# Fitting a minibinder to a JAB domain

How does a helical protein grip a surface where nonpolar side chains lie among hydroxyl groups, charges and exposed backbone? It must cover the greasy parts without stranding polar groups away from water. That is the problem posed by this site on a JAB domain-containing protein from Pseudomonadota, approached here with an 89-residue minibinder. All structures and binding outcomes described are computed, not measured.

Target sequence: MRIEITPDVKVTLRRSLRAAGRREIGGVLMGEQIEPGHFRVVDMSVDNETGGRAHFVRSPEAHADALDAFFRRTENEYERFNYLGEWHSHPRFPVTPSVQDAASMVDLVHGERGIDFAVLLIVRLDWWRWIASSCTLFHRGHQPSVVEILEG

Starting binder: MISIKELLNKNYTLEEYKKIFEETWKKVQELLKEVPNAEQQRKEAEQLRDQIIELIKKTNDKNYIKLNVIRVHLIQMLKIIEELEKKLQ

Predicted complex (target, then binder):
Amino acid sequence: MRIEITPDVKVTLRRSLRAAGRREIGGVLMGEQIEPGHFRVVDMSVDNETGGRAHFVRSPEAHADALDAFFRRTENEYERFNYLGEWHSHPRFPVTPSVQDAASMVDLVHGERGIDFAVLLIVRLDWWRWIASSCTLFHRGHQPSVVEILEG
Amino acid sequence: MISIKELLNKNYTLEEYKKIFEETWKKVQELLKEVPNAEQQRKEAEQLRDQIIELIKKTNDKNYIKLNVIRVHLIQMLKIIEELEKKLQ
């Protein structure tokens, strides 16, 4: 699987990470399927709660308003525009998933929510402008795999 | 030394990940001797090293979640090598 991140999402991501400082923040990713195995992150929600976020896993229901707005804007073309996964930040830490992060995403795609696959995007803002990242695919009935992030 | 693309496209055994880690960490150490102003890269590489060692110690070939986490860590270490090589130019 390959993903790209739109310029608008990158701008929002930099702004949100800068504002959060050392706090972990996160949300859901909303994507466009360009072709089989290639997605574009075209929107995201941001959870900026004070006190930092203890765990990365967020259900689509926890961000229902953002998903609803996205579906209205994309005219309910669910096969093309849909939930893609989750994101969170690792300020001042490697952008690698913990075992707990990975296990929670495995539980998500094997659960009863009808989500067969999702990505986990982990990010860090370096030097006010550079986004370090990793991305992992979780797919029901498959081993986790690494997602290639396209850099345009 | 293995490429990021090769790591992206294949599942490896635990023994293969151990060998990849040893070669990758050796290369990081060589580059850190020659690259000035690399303290951030050194700190991150040392954090990755410590995490990879603990992951390898606590897993086996059946734990596909932990094996994938090791792979992601190794990809990040290879990215540090690319950063250090760029600084030498």

Each design makes one substitution in the working design, meaning the best binder so far, and is compared with it.

## Helix 4 and the target's loop

Q: Binder Val72, on helix 4, rests against Thr96 and Pro97 in a target loop. Which is predicted to bind more tightly, the V72M variant or the working design?

A: The working design, by a wide margin. Met72 keeps those contacts and reaches target Val146, but binder Arg71 loses Val146, and binder Gln76 loses both target Val95 and its hydrogen bond to the target's Ser133 backbone. The longer side chain may crowd its present surroundings.

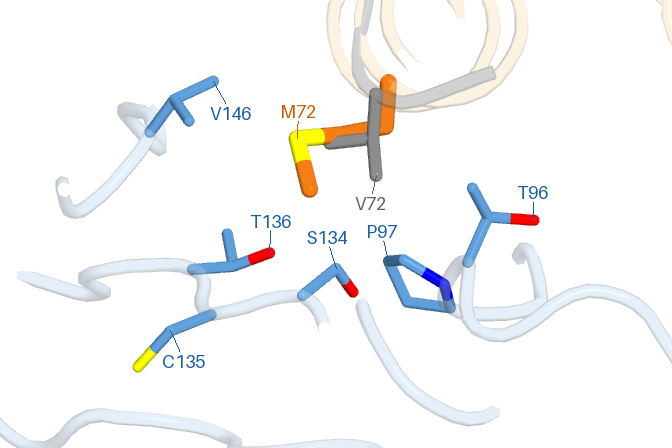
V72M is shown with the old side chain in gray, the new one in orange, and target residues including Thr96, Pro97 and Val146 in blue. These views use one predicted model apiece and draw its polar contacts as dashes; a bond that most other predictions lack is treated as absent in the text.

## Helix 3 beside target Arg124

Q: Binder Glu44, on helix 3, forms a salt bridge with Arg124 on a target strand. Does E44D improve predicted binding?

A: Yes, it does, and E44D is carried forward. Asp44 keeps the salt bridge, while binder Gln40 stops packing against target Trp127. A shorter acid may hold its charge in place with less flexibility to give up, although the contacts alone do not explain the gain.

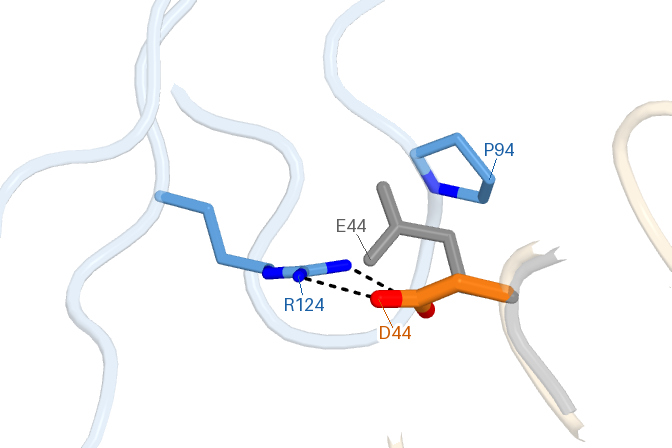
E44D is shown with target Pro94 and Arg124.

## Between target Pro97 and Val146

Q: With Asp44 in place, binder Val72 still touches target Thr96 and Pro97. Does V72M enhance binding in this setting?

A: No, it reduces predicted binding. Met72 trades Thr96 for target Val146, and binder Gln76 loses its hydrogen bond to the target's Ser133 backbone, though binder Asp44 gains target Pro94. Methionine may still lack room.

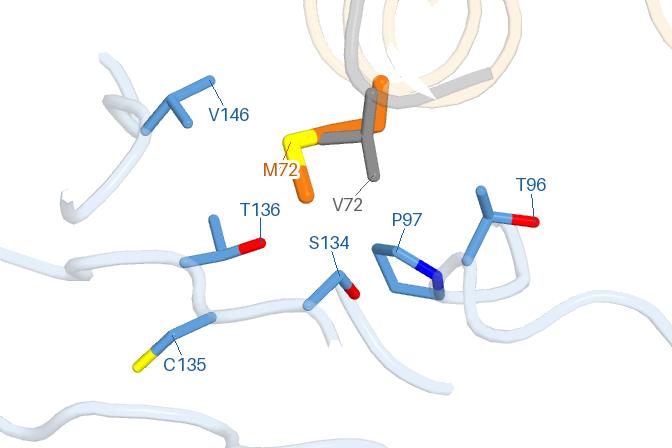
V72M appears beside target Thr96, Pro97 and Val146.

Q: Binder Leu8, on helix 1, leans on target Val146. Compare L8A with the working design: which is expected to hold the target more tightly?

A: The L8A variant, which becomes the working design. Ala8 still touches Val146, and no other contacts change. The cause is therefore uncertain, but leucine may bring more bulk than this spot needs.

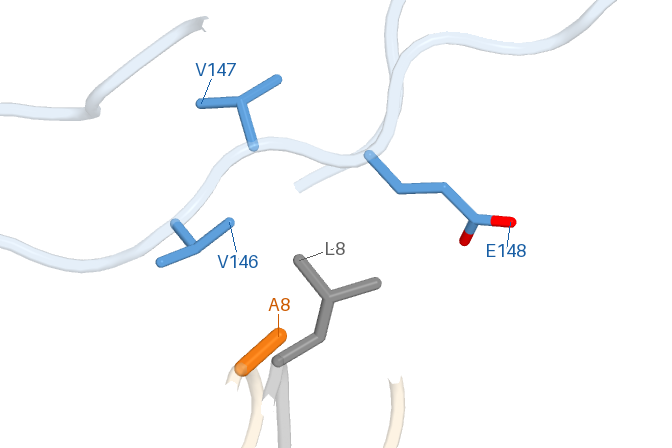
L8A is shown with target Val146, Val147 and Glu148.

Q: V72N puts a polar amide where binder Val72 meets target Thr96 and Pro97. Does this version have improved binding?

A: No, computed binding declines. Asn72 keeps Pro97 and hydrogen-bonds to target Thr136, but leaves Thr96, and binder Gln76 loses its bond to the target's Ser133 backbone. Binder Asp44 gains target Pro94, and binder Gln47 and Gln51 gain target Phe93. These additions may not repay the cost of taking an amide out of water.

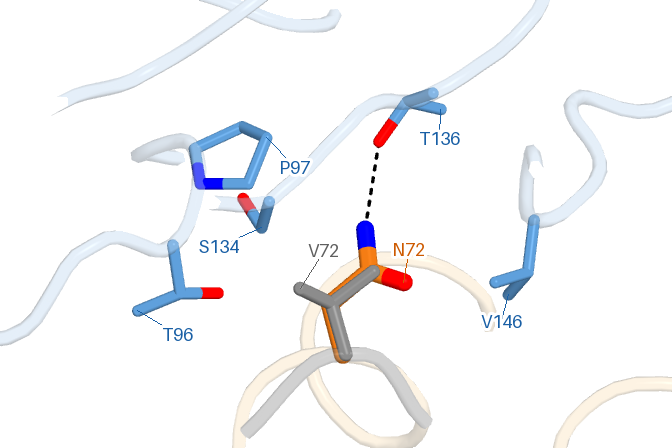
V72N is shown with target Thr96, Pro97 and Thr136.

Q: The binder now carries Ala8 and Asp44, with Val72 against target Thr96 and Pro97. Does V72M enhance binding here?

A: Yes, predicted binding strengthens, and V72M is kept. Met72 spans target Pro97 and Val146, giving up Thr96. Binder Asp44 gains target Pro94 and binder Ile65 gains target Ala103, although binder Gln76 and Lys79 lose their hydrogen bonds to the target's Ser133 backbone.

Only L8A separates this design from the previous methionine variant. Since binder residue 8 and Met72 both touch Val146, trimming the first plausibly makes room for the second. The value of a substitution can depend on its neighbors.

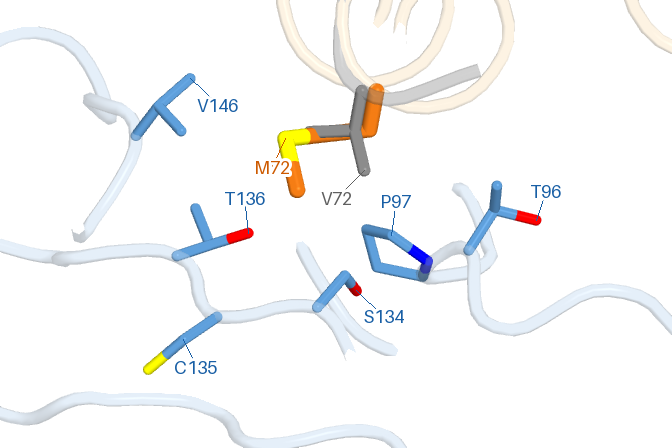
V72M is drawn among target residues including Thr96, Pro97 and Val146.

## Along helix 3

Q: Binder Gln40 only grazes target Arg124. Which is predicted to bind more tightly, Q40R or the working design?

A: Neither; they look equivalent, so Gln40 stays. Arg40 forms a salt bridge with target Asp126 but also approaches the positive Arg124, and the attraction and repulsion may cancel. Binder Met72 shifts from target Val146 to Thr96.

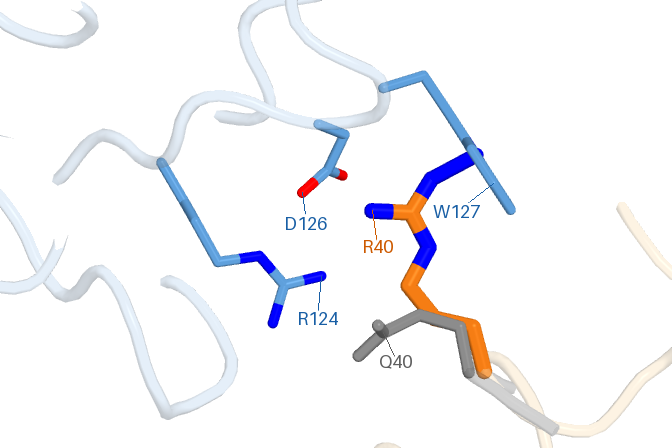
Q40R is shown with target Arg124, Asp126 and Trp127.

Q: Binder Asp44 lies against target Pro94 and pairs with target Arg124. Does the neutral amide of D44Q improve binding?

A: No, modelled binding falls sharply. Gln44 only brushes target Arg124 and Asp126. Binder Gln40 gains packing and a hydrogen bond with target Trp127, and binder Met72 gains target Thr96, but these apparently cannot replace the salt bridge.

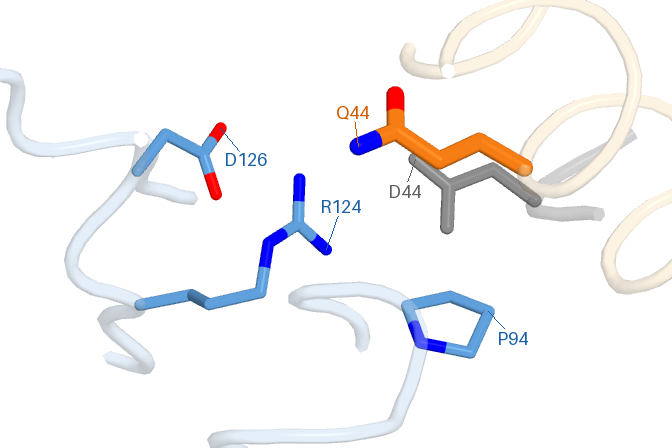
D44Q appears with target Pro94, Arg124 and Asp126.

Q: Binder Leu55 makes only glancing contact with Val99 on a target helix. Does L55K enhance binding?

A: No, it greatly reduces predicted binding. Lys55 packs against Val99 and binder Met72 gains target Thr96, so the contacts do not explain the drop. Possibly a charge is costly beside this nonpolar surface, or leucine helps support the binder's own fold.

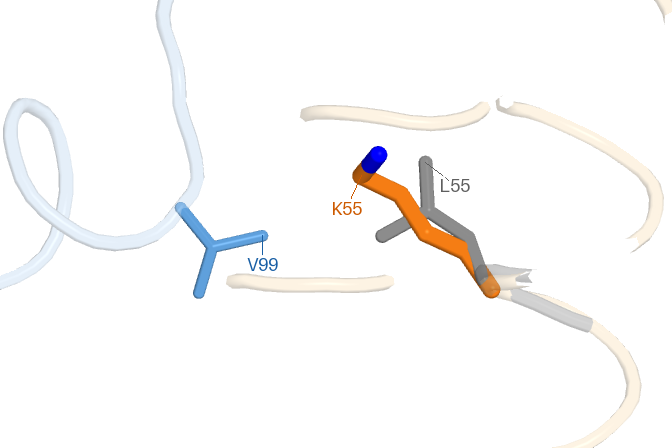
L55K is shown beside target Val99.

## Facing the target's helix

Q: Binder Ile65, on helix 4, covers target Ala102, Ala103 and Val106. Which should bind more tightly, I65L or the working design?

A: The predictions put them level, and Ile65 stays. Leu65 keeps those contacts and adds target Val99, while binder Lys79 regains its hydrogen bond to the target's Ser133 backbone. This nonpolar patch seems to accept either branching pattern.

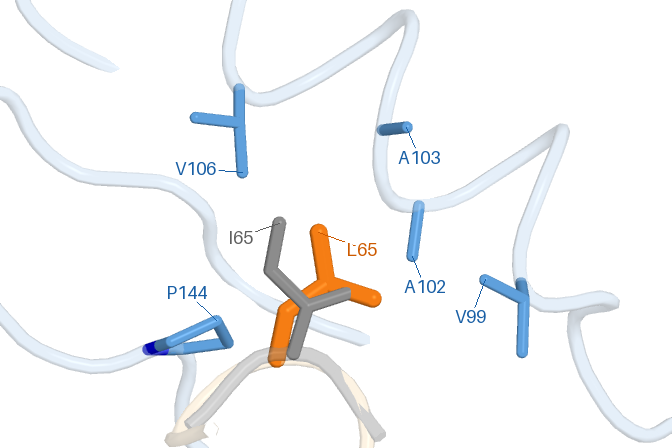
I65L is shown with target Val99, Ala102, Ala103 and Val106.

## At target Pro94 and Arg124

Q: Binder Asp44 touches target Pro94 and forms a salt bridge with target Arg124. Does D44E improve binding now that the binder has Ala8 and Met72?

A: No, predicted binding declines. Glu44 keeps the salt bridge but loses Pro94. Read alongside the larger drop with glutamine, this suggests that the negative charge matters most and that the shorter acid fits better.

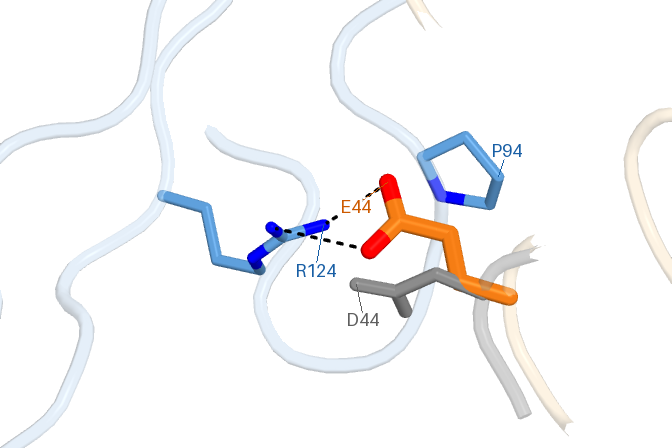
D44E is drawn with target Pro94 and Arg124.

## The target's C-terminal loop

Q: Binder Ile75, on helix 4, sits against target Val146. Does I75Y enhance binding?

A: No, computed binding weakens. Tyr75 still touches Val146, while binder Asp44 loses target Pro94. The larger ring reaches no new partner and may disturb how the binder sits.

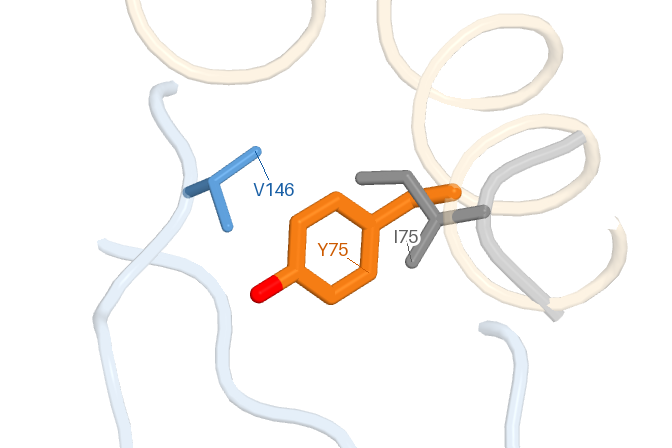
I75Y is shown beside target Val146.

Q: Binder Tyr64, also on helix 4, lies over target Gln143 and Pro144. Which is expected to bind more tightly, Y64T or the working design?

A: Neither stands out, so Tyr64 remains. Thr64 keeps Gln143 but loses Pro144, and binder Asn11 loses its hydrogen bond to Gln143. These lost contacts seem to contribute little overall.

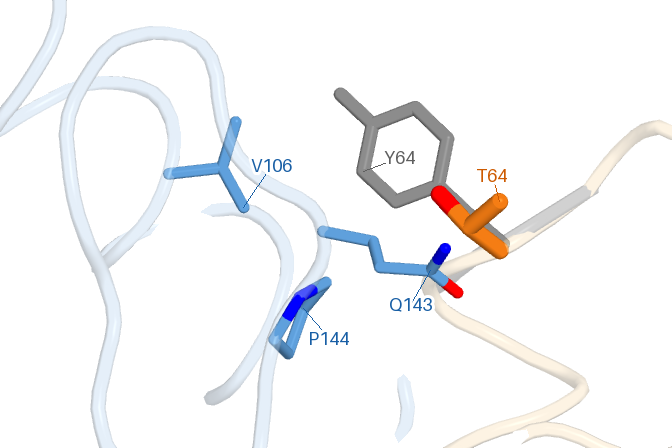
Y64T appears with target Val106, Gln143 and Pro144.

## Around target Phe93 and Thr96

Q: Binder Gln51, on helix 3, rests on target Phe93. Does the Q51R version have improved binding?

A: No, predicted binding is on a par, and Gln51 stays. Arg51 also rests on Phe93. Its charge finds no salt-bridge partner and may simply remain in water.

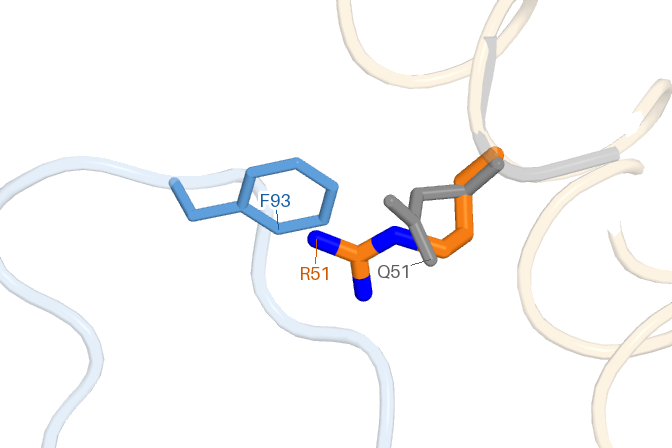
Q51R is shown beside target Phe93.

Q: Binder His73, on helix 4, both packs against target Thr96 and hydrogen-bonds to it. Does H73L enhance binding?

A: No, modelled binding is far weaker. Leu73 touches Thr96 but cannot supply the hydrogen bond. Binder Asp44, Met72 and Gln76 also lose target Pro94, Pro97 and Thr96, respectively. Histidine probably satisfies the threonine's polar group and helps seat the whole loop.

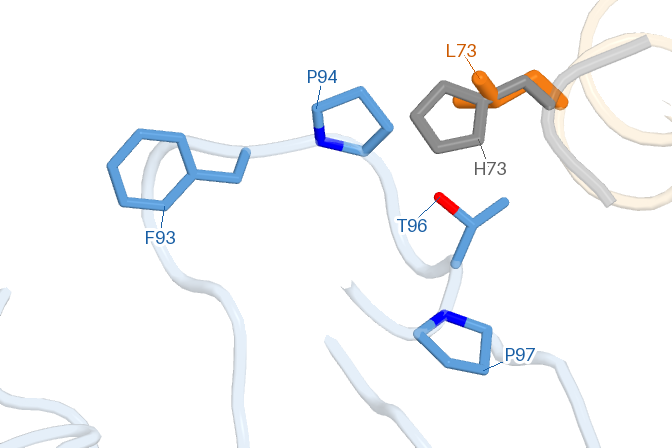
H73L is shown with target Phe93, Pro94, Thr96 and Pro97.

Q: Q51E places an acid where binder Gln51 meets target Phe93. Which is predicted to bind more tightly, this variant or the working design?

A: They look equivalent, and the working design stands. Glu51 leaves Phe93 and just grazes target Thr96, while binder Gln76 and Lys79 regain hydrogen bonds to the target's Ser133 backbone. The changes may offset each other, or position 51 may matter little.

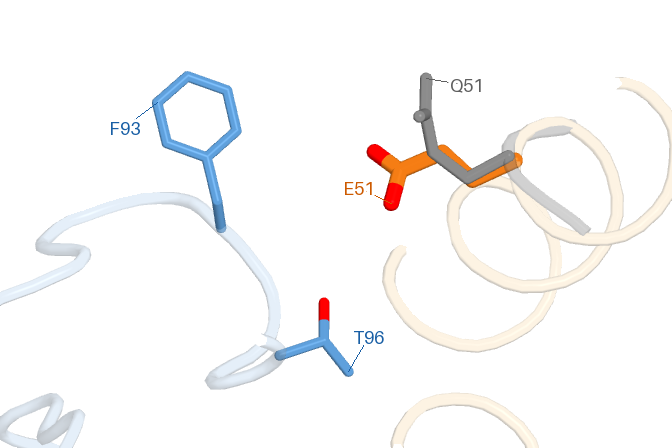
Q51E appears with target Phe93 and Thr96.

## The whole interface

The best design overall is L8A+E44D+V72M, predicted to bind far better than the start and modelled with a confident interface.

Final binder: MISIKELANKNYTLEEYKKIFEETWKKVQELLKEVPNAEQQRKDAEQLRDQIIELIKKTNDKNYIKLNVIRMHLIQMLKIIEELEKKLQ

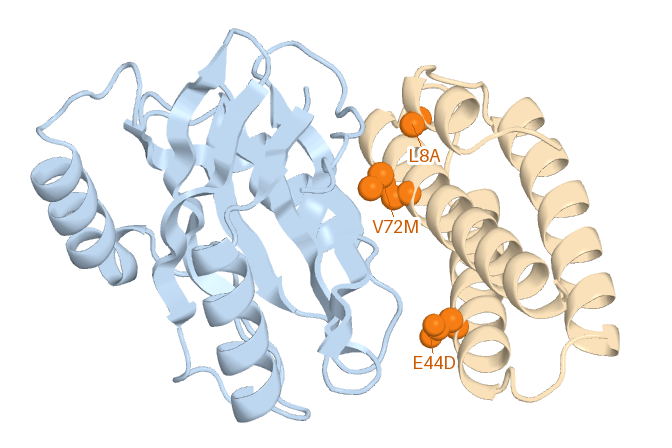
The final complex shows the target in pale blue and the binder in pale orange, with side chains that differ from the start as orange spheres.

What does this target want from a binder? The predictions favor a short acid at binder position 44, paired with target Arg124, and histidine at binder position 73, hydrogen-bonded to target Thr96. Around these they favor nonpolar packing of the right size: alanine at binder position 8 and isoleucine at 75 against target Val146, and isoleucine or leucine at 65 against the target's helix. Methionine at binder position 72 is favored only in the design that also has Ala8, so the two are best chosen together.

Binder positions 40, 51 and 64 tolerate the substitutions tried. The predictions argue against neutralizing or lengthening the binder's Asp44, replacing its His73 with leucine, or giving it lysine at 55, asparagine at 72, tyrosine at 75, or Met72 together with Leu8.